# Tuning a minibinder against a recombinase-family protein

The target was a resolvase/invertase-type recombinase catalytic domain-containing protein from Hyphomonadaceae.

Target sequence: MKSVNFCGQSGREFKFDRISPDSNWAAQQGIALFVAHTGFGWRIIRIVELDGRTDNVQPIWAWRDAQRYGARAVFFAQCDRILDRKTSIADLRSGLDPVCDTQRASRVA

Starting minibinder sequence: NSGKLTKKEIDAVLAAHKKYLEEYKKQGGDEEDIAFIQNVINKFIAKLPDFEENGVTRDQLTKFLQELVKKLSQ

Folding the sequences together gives this model.
């Protein structure tokens, strides 16, 4: 199992495990990074909260959208507590500057 | 996950996908993506009799939808 640390805006390092995109990752609780391979490492395409709820369809569609921007790998950090997830995601989003940010303006071409 | 989803829970998942599509349309989403999302929804609807007859767990439904989106994306 391969693990990689990603650094948030605060300087905090978050340990992520590389997992198969074919695994049942959308049913987990934690944080997913959808990433593209580069010659120098990883480019973060999108950061997604995974709450484990079946009626939260956003992670499935976010993965498909991220693949259109070159994402080919999924990194996962387990995080069962909601406040921890939200705090960590804000830190990571600011520090990693993902290609697709759900807080940006409309994605319509 | 230990149990089978109720029909109400399955319908809620379907409704959430339909809502996602409607919101995408309102934002002026790409016509090709709209057709793709509609196709996924249609395939999900086509599977409902099987889920009603055999039951489906939370993990199974999530996996089904992940694989469906992957399959239709090629």
């Amino acid at each position: 199992m391969k693990s990689v640390n990603f650094c948030g805006q605060s300087g905090r390092e978050f340990k992520f495990d590389r997992i198969s995109p074919d695994s049942n990752w959308a049913a987990q609780q934690g944080i997913a990074l959808f990433v593209a391979h580069t010659g120098f490492g990883w480019r973060i395409i999108r950061i997604v909260e995974l709450d484990g709820r079946t009626d939260n369809v956003q992670p499935i569609w976010a993965w498909r959208d991220a693949q259109r921007y070159g994402a080919r790998a999924v990194f996962f950090a387990q995080c069962d507590r909601i406040l921890d997830r939200k705090t960590s995601i804000a830190d990571l989003r600011s520090g990693l500057d993902p290609v697709c940010d759900t807080q940006r303006a409309s994605r319509v071409a | 996950n230990s149990g089978k989803l109720t029909k109400k829970e399955i319908d809620a998942v379907l409704a959430a996908h339909k809502k996602y599509l409607e919101e995408y349309k309102k934002q002026g989403g790409d016509e090709e993506d709209i057709a793709f999302i509609q196709n996924v929804i249609n395939k999900f609807i086509a599977k409902l009799p099987d889920f009603e007859e055999n039951g489906v767990t939370r993990d199974q439904l999530t996996k089904f939808l992940q694989e469906l989106v992957k399959k239709l994306s090629q």

All structures and outcomes here were predicted by computer, and none was measured in a lab.

## Helix 1 opposite the target's V57 and W61

The first candidate carried H17R, and the result was a loss in predicted binding relative to the starting design, which served as the template. The binder's H17 had rested against the target's V57 and W61 and formed a hydrogen bond with W61. With arginine there, the binder could not be placed reliably. A long, charged side chain was probably a poor substitute for a compact ring beside these hydrophobic residues.

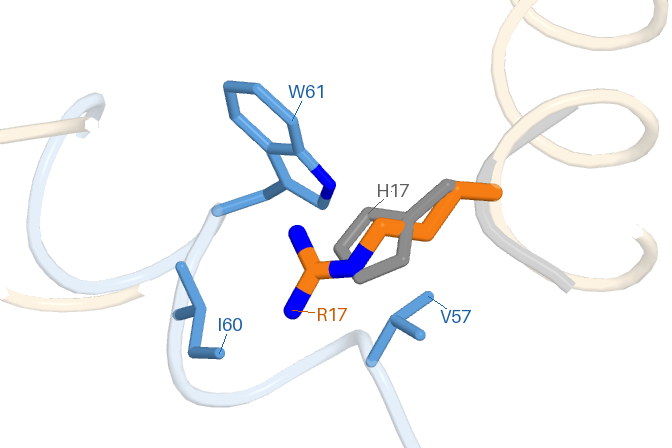
H17R is laid onto the template's pose, with the old side chain in gray, the new one in orange and the target's V57, I60 and W61 in blue. These views use one predicted model apiece and draw its polar contacts as dashes; the text counts only contacts that most of the models share.

Set against the same template, the A16H candidate was predicted to bind more weakly. The binder's A16 had only grazed the target's D55 and V57, yet histidine left the binding arrangement uncertain. A lightly touching alanine does not necessarily have spare room around it, and the ring may have crowded the target.

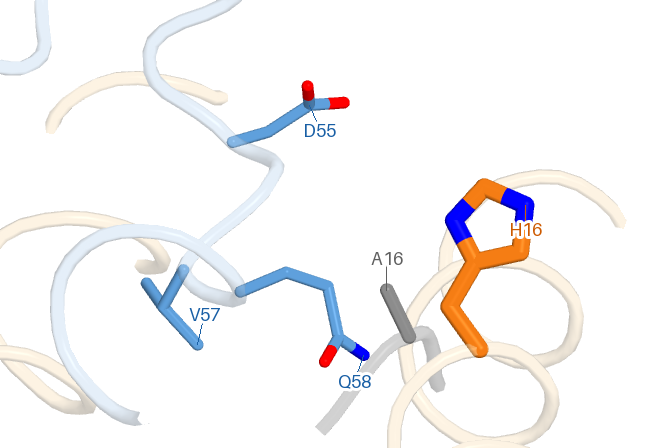
A16H is shown with the target's D55, V57 and Q58.

A16I was tried next, and modelled binding dropped. Isoleucine might seem a natural partner for the target's V57, but again no dependable complex emerged. Since both a polar ring and a branched hydrocarbon fared worse than alanine, size was the likelier problem. The starting design remained the template.

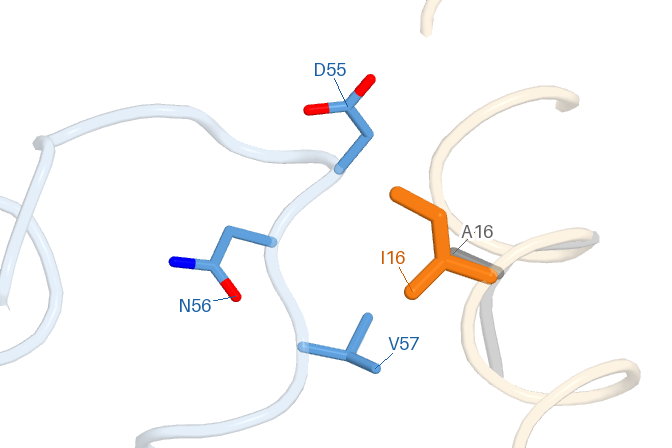
A16I is laid onto the template's pose beside the target's D55, N56 and V57.

## Helix 3 over the target's A26 and A27

Here T62I raised predicted binding, and the candidate became the template. The binder's T62 had lain against the target's A26 and A27. Isoleucine kept both contacts and reached the target's T54, while the binder's R58 settled against the target's G52. Alanine side chains offer a hydroxyl nothing to bond with, so a larger, fully nonpolar residue plausibly suited this patch better.

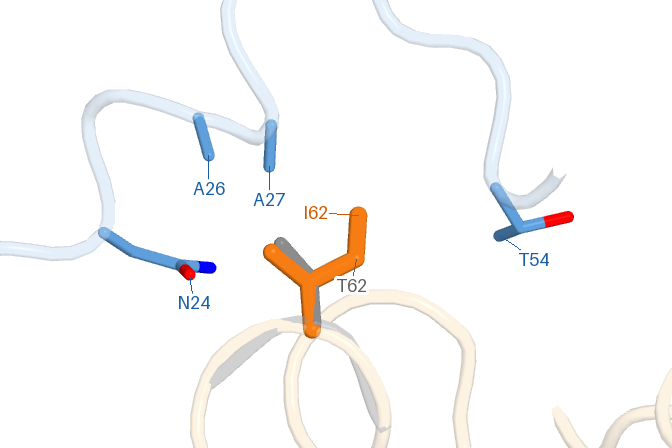
T62I is shown with the target's N24, A26, A27 and T54.

The next change paired D59Y with I62Y, and the binder's predicted hold became looser. The binder's D59 had only brushed the target's N24 and A27, whereas Y59 leaned on both and made a backbone hydrogen bond to N24. The binder's Y62 kept the target's A26 and A27, traded T54 for I60, and hydrogen-bonded to the backbone of R53 and N56. The binder's R58 lost its packing against the target's G52. The bulky rings may have disturbed the fit despite their new contacts, but neither could be blamed alone. Both were dropped.

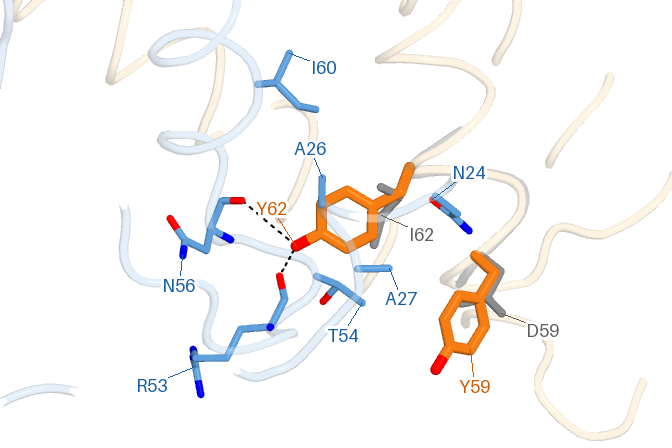
D59Y and I62Y are shown with the target's N24, A26, A27, R53, T54, N56 and I60.

## Around the target's V57, I60 and W61

When H17N was examined, the result was a predicted gain over the template, and the mutation was carried forward. Asparagine on helix 1 preserved the contact with the target's V57 and the hydrogen bond to W61, but gave up histidine's packing against that tryptophan. A compact polar group evidently could serve here, although the contacts did not clearly explain the gain. One possible contribution was that the binder's A16 now sat snugly against the target's V57.

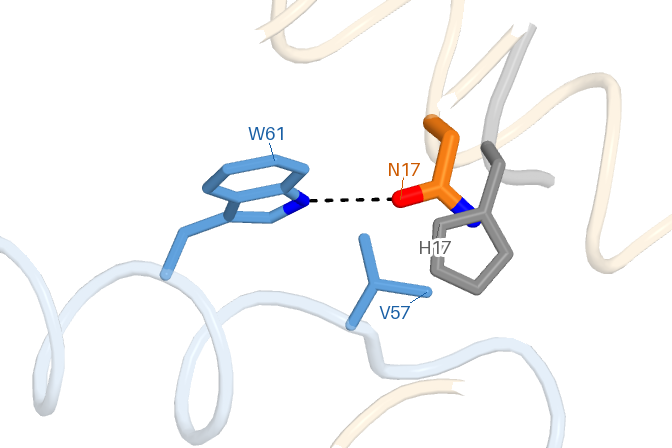
H17N is shown with the target's V57 and W61.

Compared with that template, the L65M candidate was predicted to bind far more tightly, and it took over. The binder's L65, on helix 3, had pressed against the target's I60, while methionine only skimmed it. Methionine is unbranched and more flexible than leucine, but the contacts did not account for so large an improvement.

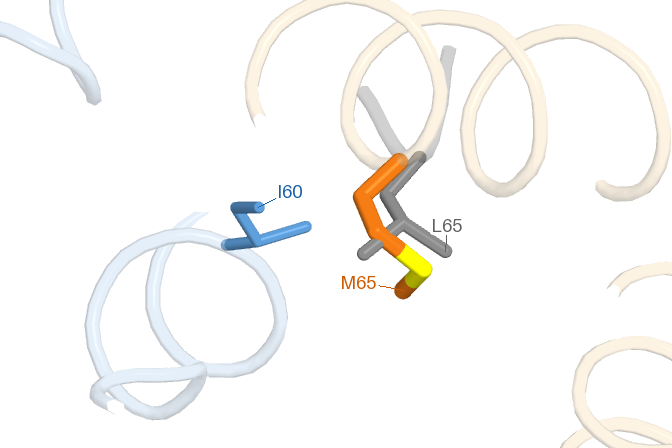
L65M is shown with the target's I60.

I37A was then tried, and computed binding fell sharply, so isoleucine stayed. At this helix 2 position, both residues touched the target's W61, but with alanine the binder's V69 lost its own contact with that ring. The bulk of I37 probably supported a hydrophobic cluster around the tryptophan, so that trimming one member loosened another.

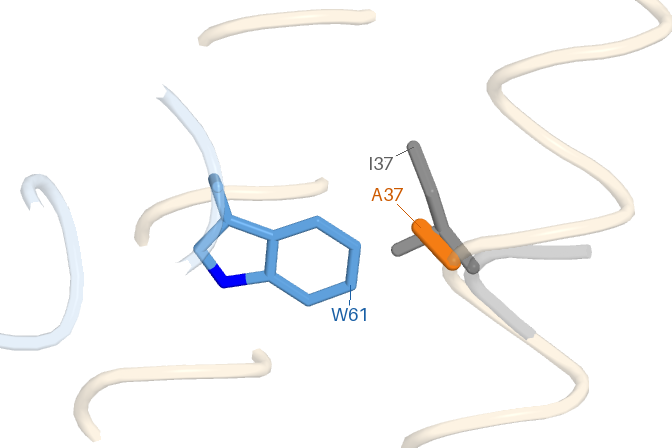
I37A is shown with the target's W61.

## Helix 3 between the target's P21 and R64

Together, Q66Y and V69I raised predicted binding, and both entered the template. The binder's Q66 had hydrogen-bonded to the backbone of the target's S23 and A26 and touched A26 and I60. Tyrosine instead lay against the target's P21, D22, W25 and W63, with hydrogen bonds to D22 and the P21 backbone. Such a mixed site can use both an aromatic ring and a hydroxyl.

The binder's I69 kept valine's contacts with the target's W61 and R64 but lost I60. Farther away, the binder's Y24 met the target's R104, and the binder's D30 and D33 formed salt bridges with the target's R107. Neither mutation was tested alone, so the credit belonged to the pair.

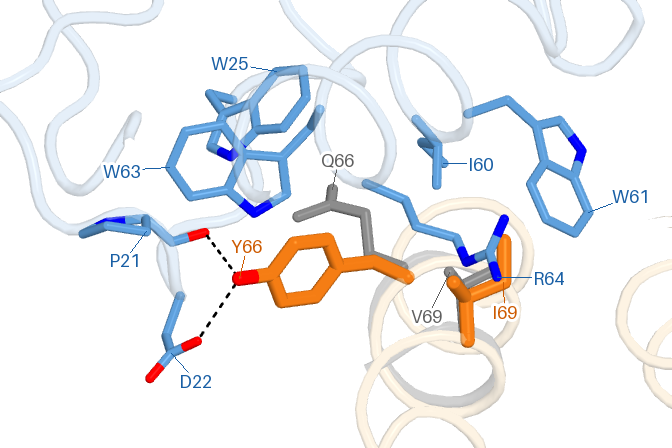
Q66Y and V69I are shown with the target's P21, D22, W25, I60, W61, W63 and R64.

The following change was I69F, and the modelled hold on the target became much looser. Isoleucine had fitted against the target's W61 and R64, but phenylalanine left the binder without a trustworthy placement. Both residues are hydrophobic, which suggested that the rigid ring was too large or awkwardly shaped. The template kept I69.

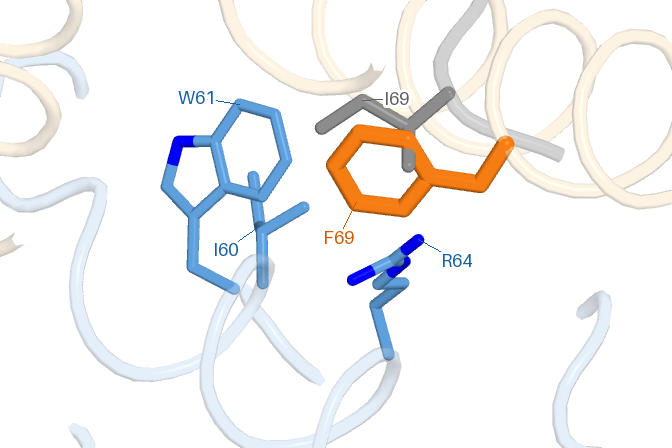
I69F is shown with the target's I60, W61 and R64.

## Helix 1 and the start of helix 3

For N17R, the prediction was a large loss of binding relative to the template, and the candidate was set aside. Asparagine had touched the target's V57 and hydrogen-bonded to W61, whereas arginine gave no reliably docked structure. This echoed H17R in a different background, strengthening the inference that the site needed a compact side chain.

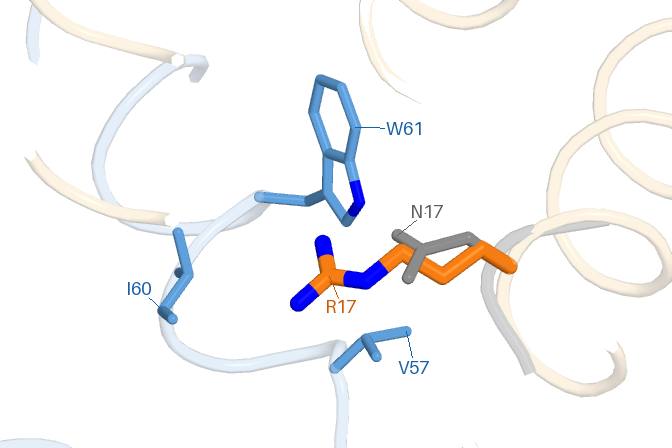
N17R is laid onto the template's pose beside the target's V57, I60 and W61.

The A12K candidate and the template were predicted to bind about equally, so alanine stayed. Lysine on helix 1 could in principle have paired with the target's acidic D55, but like alanine it made only glancing contact. The links from the binder's Y24, D30 and D33 to the target's R104 and R107 also disappeared, suggesting that they contributed little.

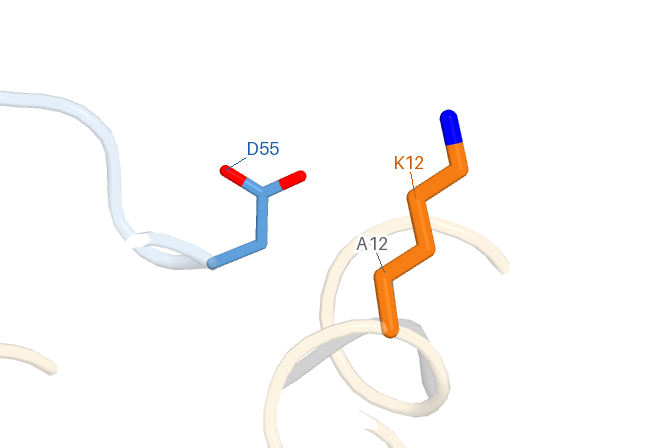
A12K is shown with the target's D55.

N17H and D59E were tried together, and predicted binding rose, making this candidate the template. The restored histidine regained its packing against the target's W61 while keeping the hydrogen bond and the V57 contact. The binder's E59 made a backbone hydrogen bond to the target's N24, as D59 did by this stage. The links to the target's R104 and R107 again vanished. Because asparagine had earlier beaten histidine, the gain could have come from glutamate, from histidine in its altered surroundings, or from both.

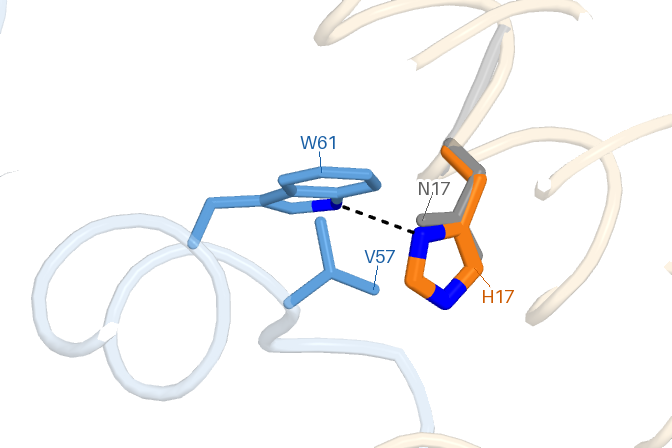
N17H is shown with the target's V57 and W61.

## The target's alanine patch and the area near R104

Here I62T lowered predicted binding greatly and was discarded. Isoleucine had covered the target's A26, A27 and T54, while threonine merely brushed N24. The binder's Y66 also lost its hydrogen bond to the target's D22. This reversal agreed with T62I and suggested that nonpolar bulk at position 62 helped seat more of helix 3.

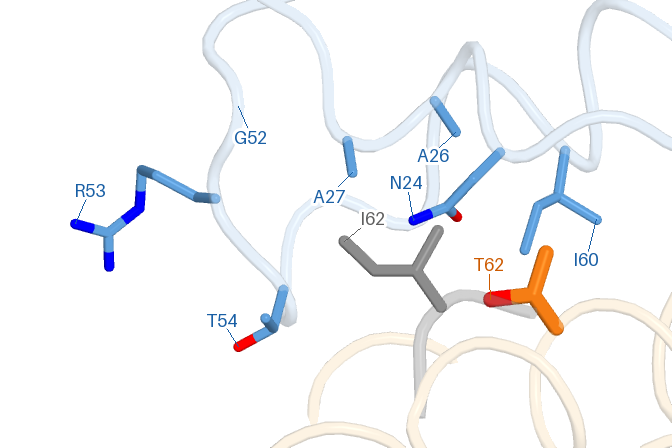
I62T is shown with target residues including N24, A26, A27 and T54.

With the change Q27E, the binder's expected hold was neither tighter nor looser. The binder's Q27, on helix 1, had no persistent contact with the target, and glutamate only grazed the target's R104. Opposite charges without a settled salt bridge apparently offered little, and the template kept glutamine.

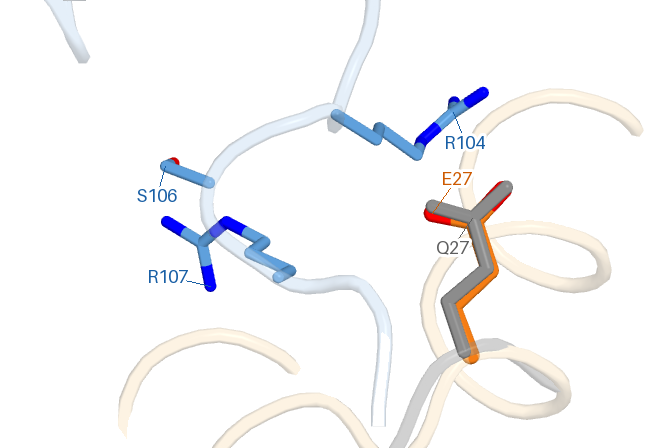
Q27E is shown with the target's R104, S106 and R107.

When I62M was examined, predicted binding was level with the template, which stayed unchanged. Methionine retained the target's A26, A27 and T54 and extended to G52 and R53, while the binder's I69 picked up the target's I60. The patch seemed to accept either nonpolar chain, and the wider reach brought no evident benefit.

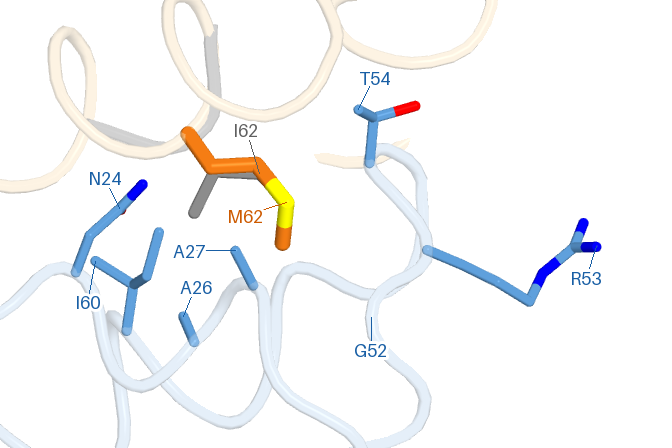
I62M is shown with target residues including A26, A27, G52, R53, T54 and I60.

## The interface as a whole

The best design was the candidate that introduced N17H and D59E, and it was predicted to bind far better than the start. Its net mutations were D59E, T62I, L65M, Q66Y and V69I, all on helix 3, since position 17 had returned to histidine.

Final sequence: NSGKLTKKEIDAVLAAHKKYLEEYKKQGGDEEDIAFIQNVINKFIAKLPDFEENGVTREQLIKFMYELIKKLSQ

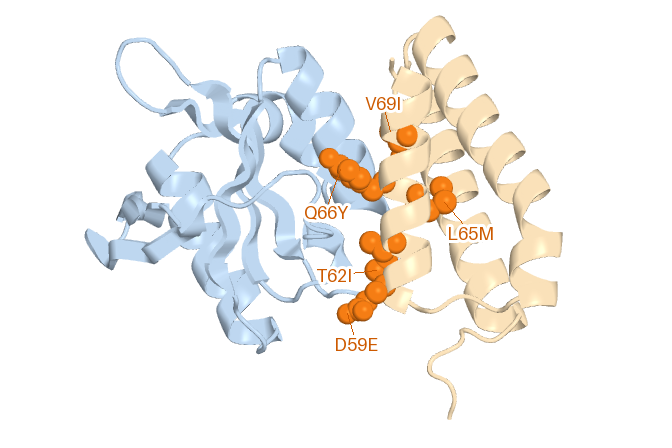
The final complex is shown with the target in pale blue, the binder in pale orange and the side chains that differ from the start as orange spheres.

The predictions favored a binder that surrounded the target's W61, here with H17, Y20, F36, I37, V40 and I69. Binder position 17 suited a compact hydrogen-bonding residue, either histidine or asparagine. Position 37 favored isoleucine's bulk, position 69 a branched aliphatic residue, and position 16 the small size of alanine.

Along helix 3, they favored isoleucine or methionine at 62 over the target's A26, A27 and T54, and methionine at 65. Tyrosine at 66, facing the target's P21, D22, W25 and W63, was favored in company with I69. Polar contacts lasted from start to finish, though they were never tested by mutation: the binder's D33 paired with the target's R64 and R68, its K70 with the target's D22, and its R58 with the target's backbone at A27 and G52.

The predictions argued against arginine at binder position 17, larger residues at 16, alanine at 37, threonine at 62, phenylalanine at 69, and paired tyrosines at 59 and 62. New charges at 12 and 27 made no appreciable difference. Matching each side chain's size and polarity to its site was a better guide to predicted binding than simply adding contacts.